# Side-chain replacements in a minibinder against an Asticcacaulis PIN domain-containing protein

The target was a PIN domain-containing protein from Asticcacaulis.

Target sequence: MTAVLDSSAVLALLWREKGCDIVETYLRDAMISTINLAEVYTKCTERSVDPGVVASVLAKQSVTIVDFSAPQALLAGKLRQQTKALGLSLGDRACLAVAMMERATVVTADKPWANVGLNLKIVVIR

Starting binder sequence: MESNKEWALRQLREALEKASPRGRARIRRAMREIRRRPEETILYAFMAIVVVAEVRRLDEEDRRR

Backbone model:
Amino acid sequence: MTAVLDSSAVLALLWREKGCDIVETYLRDAMISTINLAEVYTKCTERSVDPGVVASVLAKQSVTIVDFSAPQALLAGKLRQQTKALGLSLGDRACLAVAMMERATVVTADKPWANVGLNLKIVVIR
Amino acid sequence: MESNKEWALRQLREALEKASPRGRARIRRAMREIRRRPEETILYAFMAIVVVAEVRRLDEEDRRR
Repeated sequence: MTAVLDSSAVLALLWREKGCDIVETYLRDAMISTINLAEVYTKCTERSVDPGVVASVLAKQSVTIVDFSAPQALLAGKLRQQTKALGLSLGDRACLAVAMMERATVVTADKPWANVGLNLKIVVIR
Repeated sequence: MESNKEWALRQLREALEKASPRGRARIRRAMREIRRRPEETILYAFMAIVVVAEVRRLDEEDRRR
């Protein structure tokens, strides 16, 4: 099963948060948008964890890094109306755009995603 | 190819050489946890990164006292 991880799922792995073991089960065939990686590296910097070292560990995995494309940008913009009430950020909509285009399962730690009402399988890990 | 477990243990060993007594105790605990488990997981590599950062912060705190 192909999965797309949002920033919170990756951070759960990094900080060993509740549900991190569930995220790990999806890593064999996982994708993550460069927008969500930027968010992860930002959080690393805020906690004085070297994002370059985190990047090197991720590069050793089978995780596919997905550049943020013009078609993804358009879809993320169109998703604003459906996601506004849930407070989903641009990064969250970038993750959803990749999932929709790839027909992938979304893996997230954020409970509000369960209510997004899109035709997607969404796994909330905690 | 170096596994996540091997990489993690190497990072922790390198940090151990420079660590204060509190930092060494934290590092040794992480190493024992990693060695105890038979499976391979990215979580070990991430644990090592976080522990090294934590130990550096502890050493800074100790210098301020």

All structures and binding outcomes described here were computed by a predictive model, not measured.

## E33R, T41I, I42V and L43M

Under E33R, T41I, I42V and L43M together, predicted affinity fell sharply from that of the starting design, which remained the current lead. Originally, binder E33 formed a salt bridge with target R16, T41 and the I42 backbone hydrogen-bonded to target E24, and L43 lay against target L13, C20 and E24. The mutant could not be placed reliably. Charge reversal and loss of the T41 hydroxyl were plausible causes, but neither was tested alone.

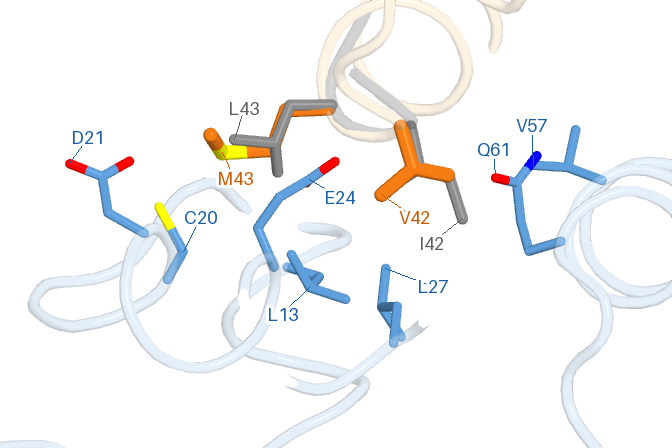
Binder I42V and L43M near target L13, C20, E24 and V57, with old side chains gray, new ones orange and target residues blue. Each close-up shows one of several predicted models, with close polar atoms joined by dashes; the text goes by what most predictions agree on, which may be fewer bonds.

## Q11Y

The Q11Y mutant was predicted to bind better and became the current lead. In the binder's first helix, Q11 had made no lasting contact, whereas tyrosine rested on target V53. Covering that nonpolar side chain with a ring probably helped, even though the binder's E33 salt bridge to target R16 disappeared.

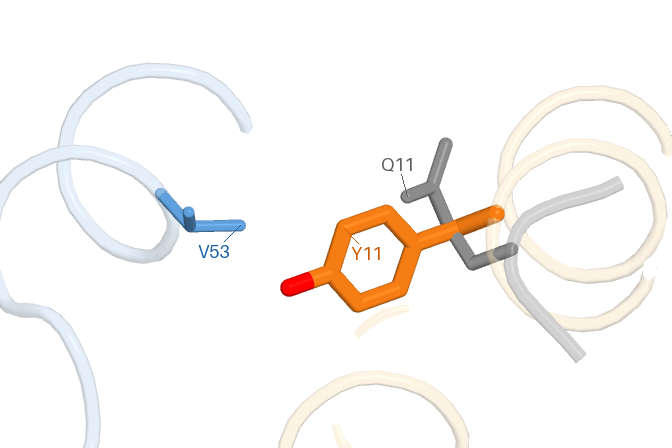
Binder Q11Y beside target V53.

## F46Y

F46Y was a step down in predicted binding and was discarded. Binder F46, in the third helix, nestled against target L13, L14, V57 and L58, and tyrosine kept all but L58. Its hydroxyl was probably unwelcome in such greasy surroundings.

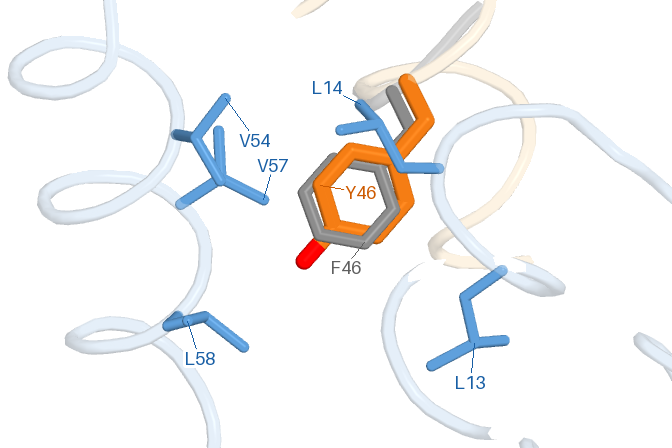
Binder F46Y among target L13, L14, V57 and L58.

## F46L

In the F46L mutant, the modelled interaction was about as strong as before, and the current lead stood. Leucine kept target L13 and L14 but lost V57 and L58, while binder R57 settled against target S48. This suggested that tyrosine's problem had been its polarity or extra length, more than the loss of L58.

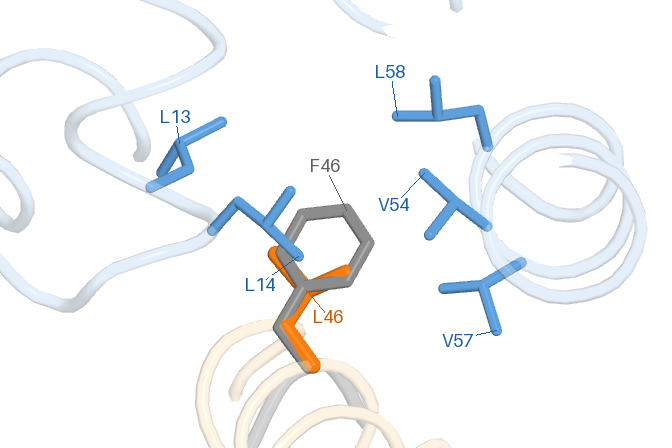
Binder F46L among target L13, L14, V57 and L58.

## I42L

Predicted binding after I42L was on par with the current lead, which kept I42. That residue, at the start of the binder's third helix, touched target E24, L27, V57 and Q61. Leucine retained L27, Q61 and the backbone hydrogen bond to E24, while binder F46 picked up target V54. A similarly sized aliphatic side chain apparently sufficed.

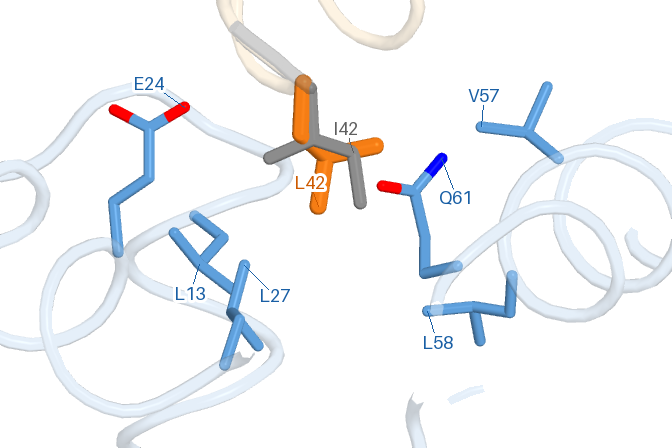
Binder I42L near target E24, L27, V57 and Q61.

## Y11I

Under Y11I, computed affinity dropped steeply, so tyrosine stayed. Isoleucine lost the hold on target V53, and the return of the salt bridge between binder E33 and target R16 did not compensate. Being nonpolar was evidently not enough, perhaps because isoleucine lacked the ring's reach.

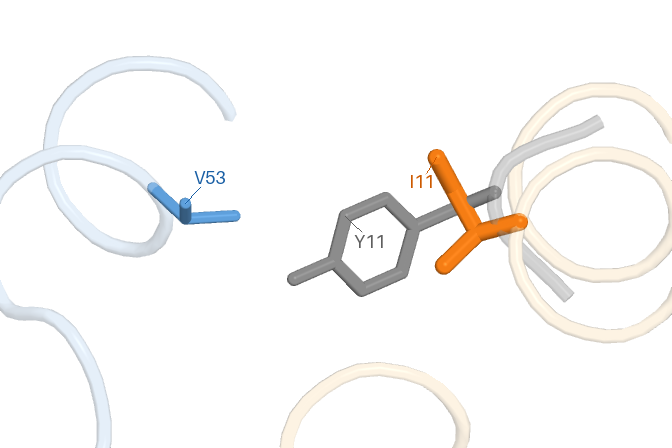
Binder Y11I beside target V53.

## N4Y, W7D, I49W and V50I

The mutant combining N4Y, W7D, I49W and V50I was predicted to bind far worse and was dropped. In the current lead, binder N4 hydrogen-bonded to target Q61, W7 covered target V53, V57 and K60, I49 met target V53, V54 and V57, and V50 touched target W15. No dependable complex emerged for the mutant. A charge against the valines or crowding by the new tryptophan could each have contributed.

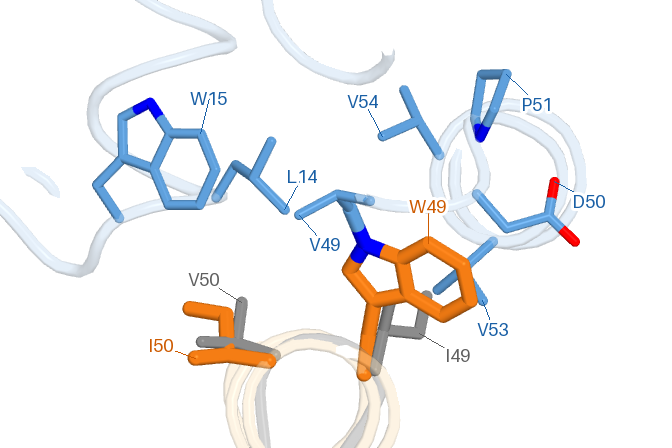
Binder I49W and V50I near target W15, V49, V53 and V54.

## E2S, T41P, F46Y and R57Q

Together, E2S, T41P, F46Y and R57Q fell far behind the current lead in predicted binding and were not kept. Binder E2 had made a backbone hydrogen bond with target K60, T41 had bonded to target E24, F46 had filled its nonpolar site, and R57 had grazed target S48. The mutant's position was too uncertain to read contacts from. F46Y had already hurt alone, and proline lacked threonine's hydroxyl, but the blame could not be divided.

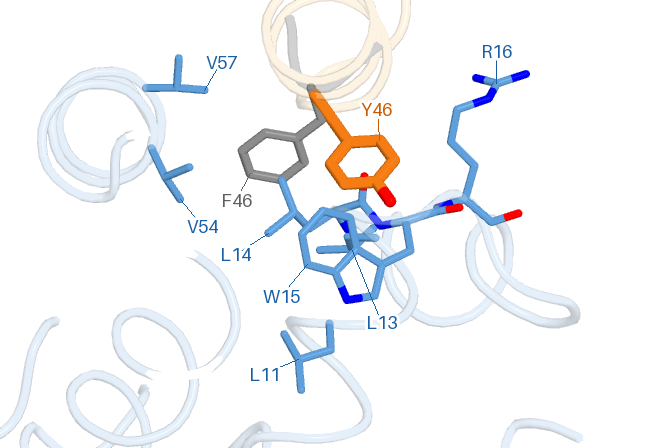
Binder F46Y, laid onto the earlier design's pose, near target L13, L14 and V57.

## M47H

In the M47H mutant, the predicted interaction was strengthened, making it the current lead. Methionine in the binder's third helix had only brushed target R16, whereas histidine packed against it. A flat ring may have offered arginine a better surface than a flexible chain did.

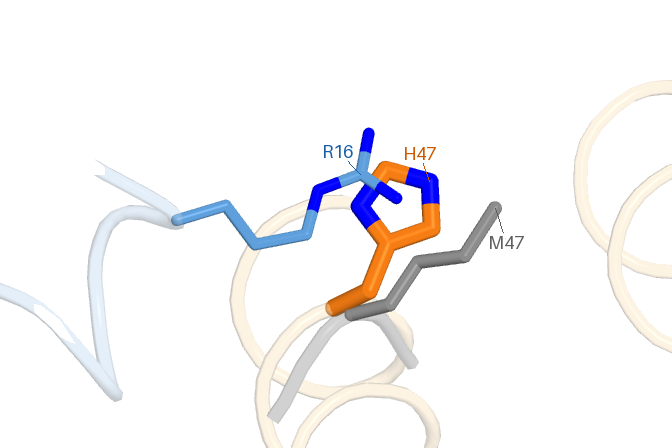
Binder M47H beside target R16.

## I49M

Predicted binding after I49M was much worse, and the replacement was rejected. Binder I49 sat on target V53 and V54. Methionine kept these and added target V49 and V57, and binder A53 reached target S48, but binder F46 lost target L58. Wider contact was no benefit here, possibly because the longer chain disturbed its neighbours' fit.

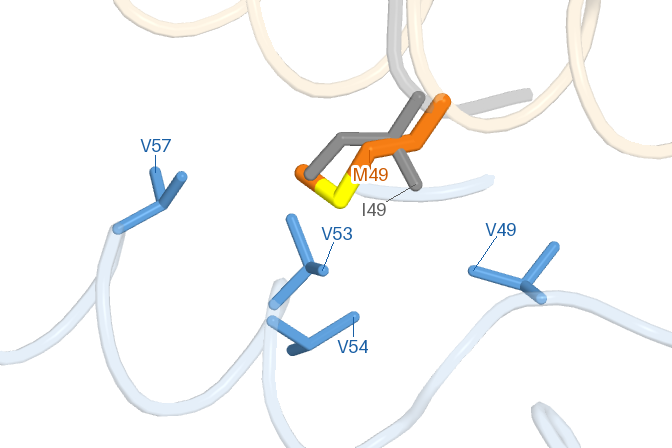
Binder I49M among target V49, V53, V54 and V57.

## Y11R, I42F, A45E and I49L

Under Y11R, I42F, A45E and I49L, expected affinity plunged, and the current lead was retained. The original binder residues had all packed against the target, including Y11 and I49 on V53, and I42 and A45 on V57. The model found no convincing arrangement for the mutant. New charges facing nonpolar surface were likely liabilities, though their effects were not isolated.

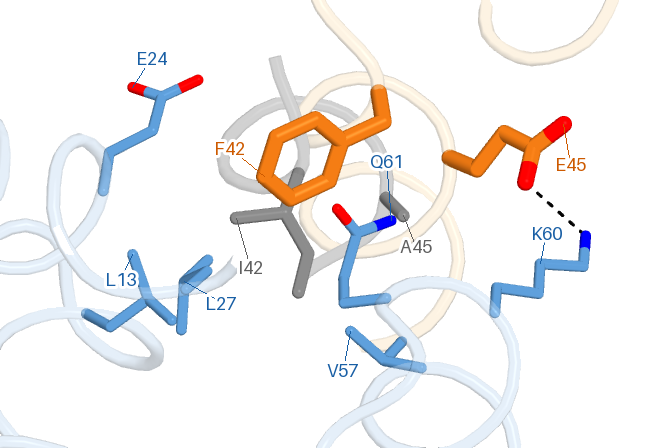
Binder I42F and A45E near target E24, L27, V57 and Q61.

## K5R

The K5R mutant was predicted to bind about as well and was not adopted. Neither side chain at this position in the binder's first helix engaged the target consistently, and the charge was unchanged.

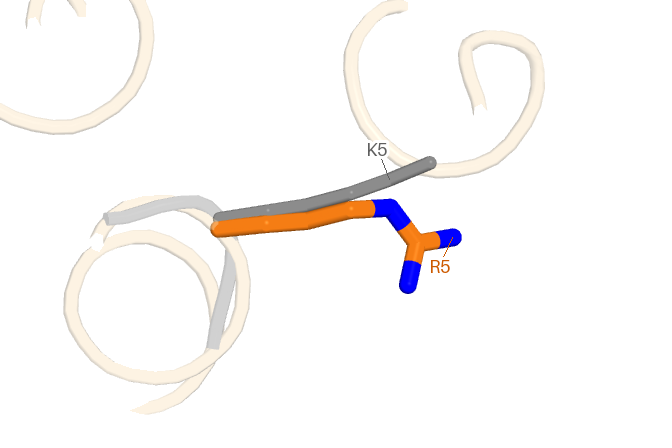
Binder K5R, with no target residue close enough to draw.

## Y11Q

Y11Q set predicted binding back, so the current lead kept tyrosine. Restoring glutamine removed the contact with target V53, although binder E33 again paired with target R16. The ring thus appeared to remain useful with binder H47 present.

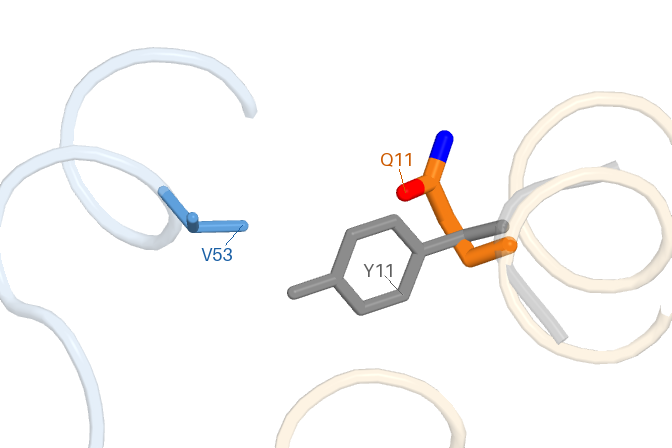
Binder Y11Q beside target V53.

## I42Y

In the I42Y mutant, the computed interaction was greatly weakened, and isoleucine stayed. Tyrosine kept the backbone hydrogen bond and packing on target E24, L27 and Q61, but lost V57. Binder E33 regained target R16, and binder V50 reached target L14. Since leucine had given up V57 harmlessly, tyrosine's bulk or polarity was the likelier problem.

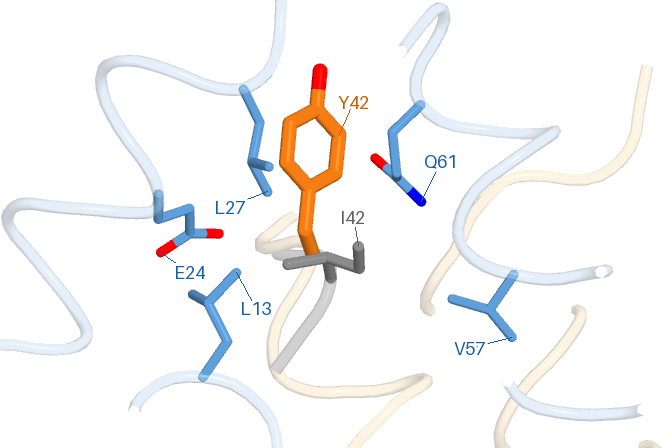
Binder I42Y near target E24, L27, V57 and Q61.

## L43A

Predicted binding after L43A was worse than that of the current lead, which stood. Leucine in the binder's third helix had pressed against target L13 and C20, while alanine merely skimmed L13 and E24. Binder I42 traded packing on target E24 for L13, and the E33 salt bridge returned. Neither apparently made up for the missing nonpolar bulk.

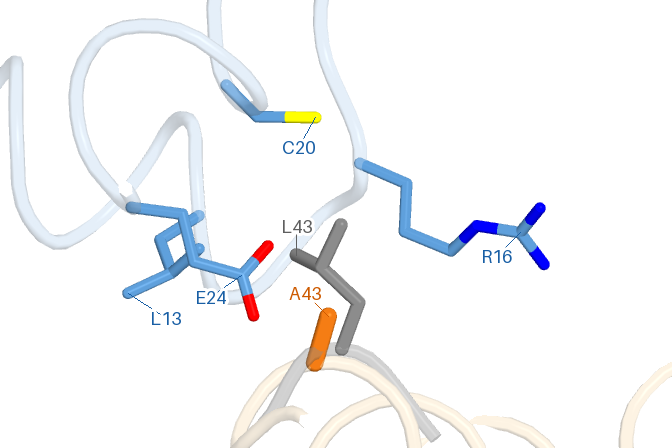
Binder L43A near target L13, C20 and E24.

## I49L

Under I49L, predicted affinity declined sharply, and I49 was kept. Leucine touched target V53 and V54 just as isoleucine had, so the contacts did not explain the result. Taken with I49M, it hinted that isoleucine's particular branching mattered.

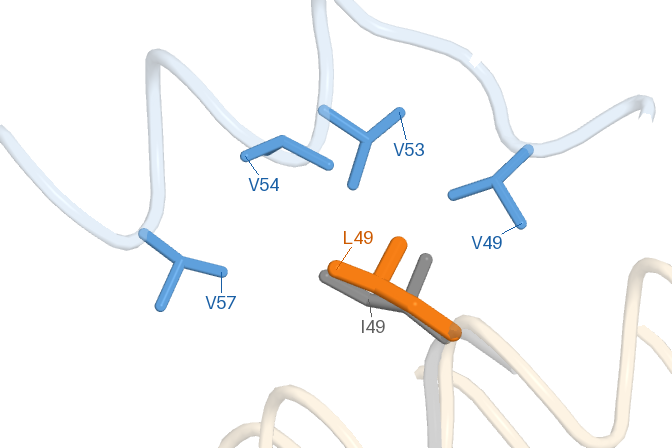
Binder I49L among target V49, V53, V54 and V57.

## M1P, A15G, G23S and T41S

The mutant carrying M1P, A15G, G23S and T41S was predicted to bind better and became the current lead. Binder positions 1, 15 and 23 had no persistent target contact before or after. In the loop preceding the third helix, serine preserved threonine's hydrogen bond to target E24. The contacts left the gain unexplained, and no single replacement could be credited.

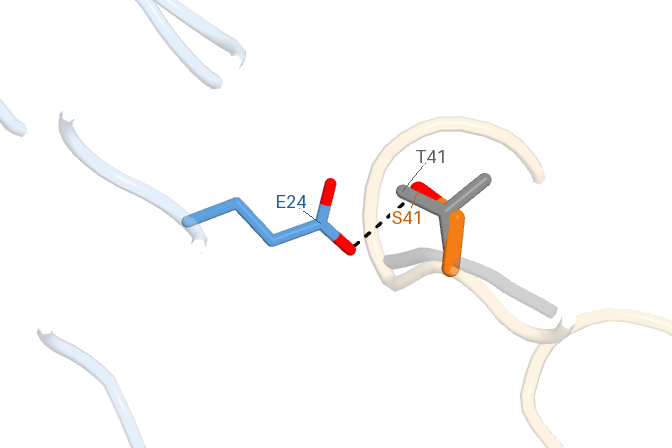
Binder T41S beside target E24.

## K5R, I27V, Y44A and H47F

Combining K5R, I27V, Y44A and H47F left predicted binding about level, so none was carried forward. Binder positions 5, 27 and 44 remained without regular target contact, and phenylalanine lay against target R16 as histidine had. Binder R37 gained a salt bridge with target E24, and binder F46 reached target V54. Another ring seemed acceptable at position 47, although offsetting effects were possible.

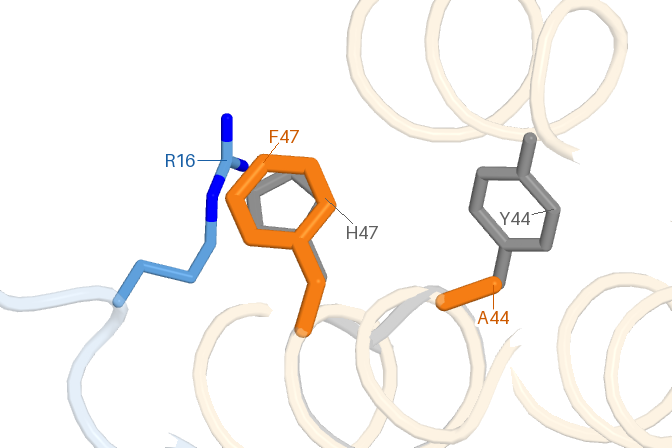
Binder H47F and Y44A, shown with target R16.

## The final design and what the target asks of a binder

The best design carried M1P, Q11Y, A15G, G23S, T41S and M47H. It was predicted to bind far better than the starting design, with a confidently modelled interface.

Final binder sequence: PESNKEWALRYLREGLEKASPRSRARIRRAMREIRRRPEESILYAFHAIVVVAEVRRLDEEDRRR

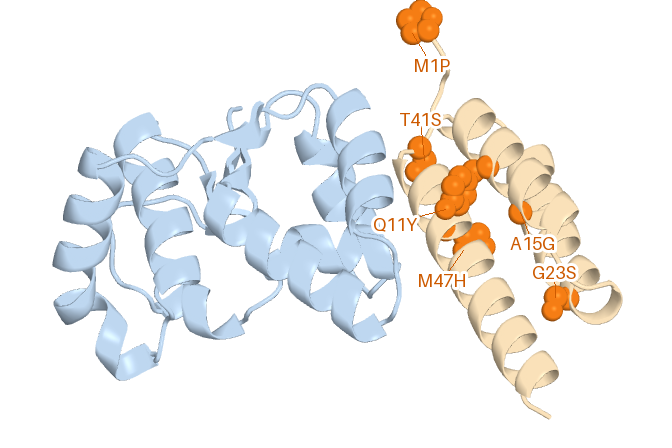
The whole final complex, with the target pale blue, the binder pale orange and side chains that differ from the start as orange spheres.

The predictions favored a closely fitted nonpolar face on the binder's third helix. They preferred isoleucine or leucine at position 42 near target L27, leucine over alanine at 43 against target L13 and C20, and phenylalanine or leucine at 46 against target L13 and L14. At 49, over target V53 and V54, even conservative substitutes for isoleucine fared badly. Binder W7, A45, V50 and A53 extended the nonpolar surface, but none was varied alone.

Rings were favored at binder position 11, where tyrosine covered target V53, and at 47, where histidine met target R16. Hydrogen bonds ran from binder S41 and the I42 backbone to target E24, from binder N4 to target Q61, and from binder E2 to target K60. The salt bridge from binder E33 to target R16 was present in the final design, but it came and went without tracking predicted affinity.

The predictions argued against tyrosine at binder positions 42 and 46, alanine at 43, leucine or methionine at 49, and giving up the ring at 11. Less directly, they discouraged placing charges against the target's valines.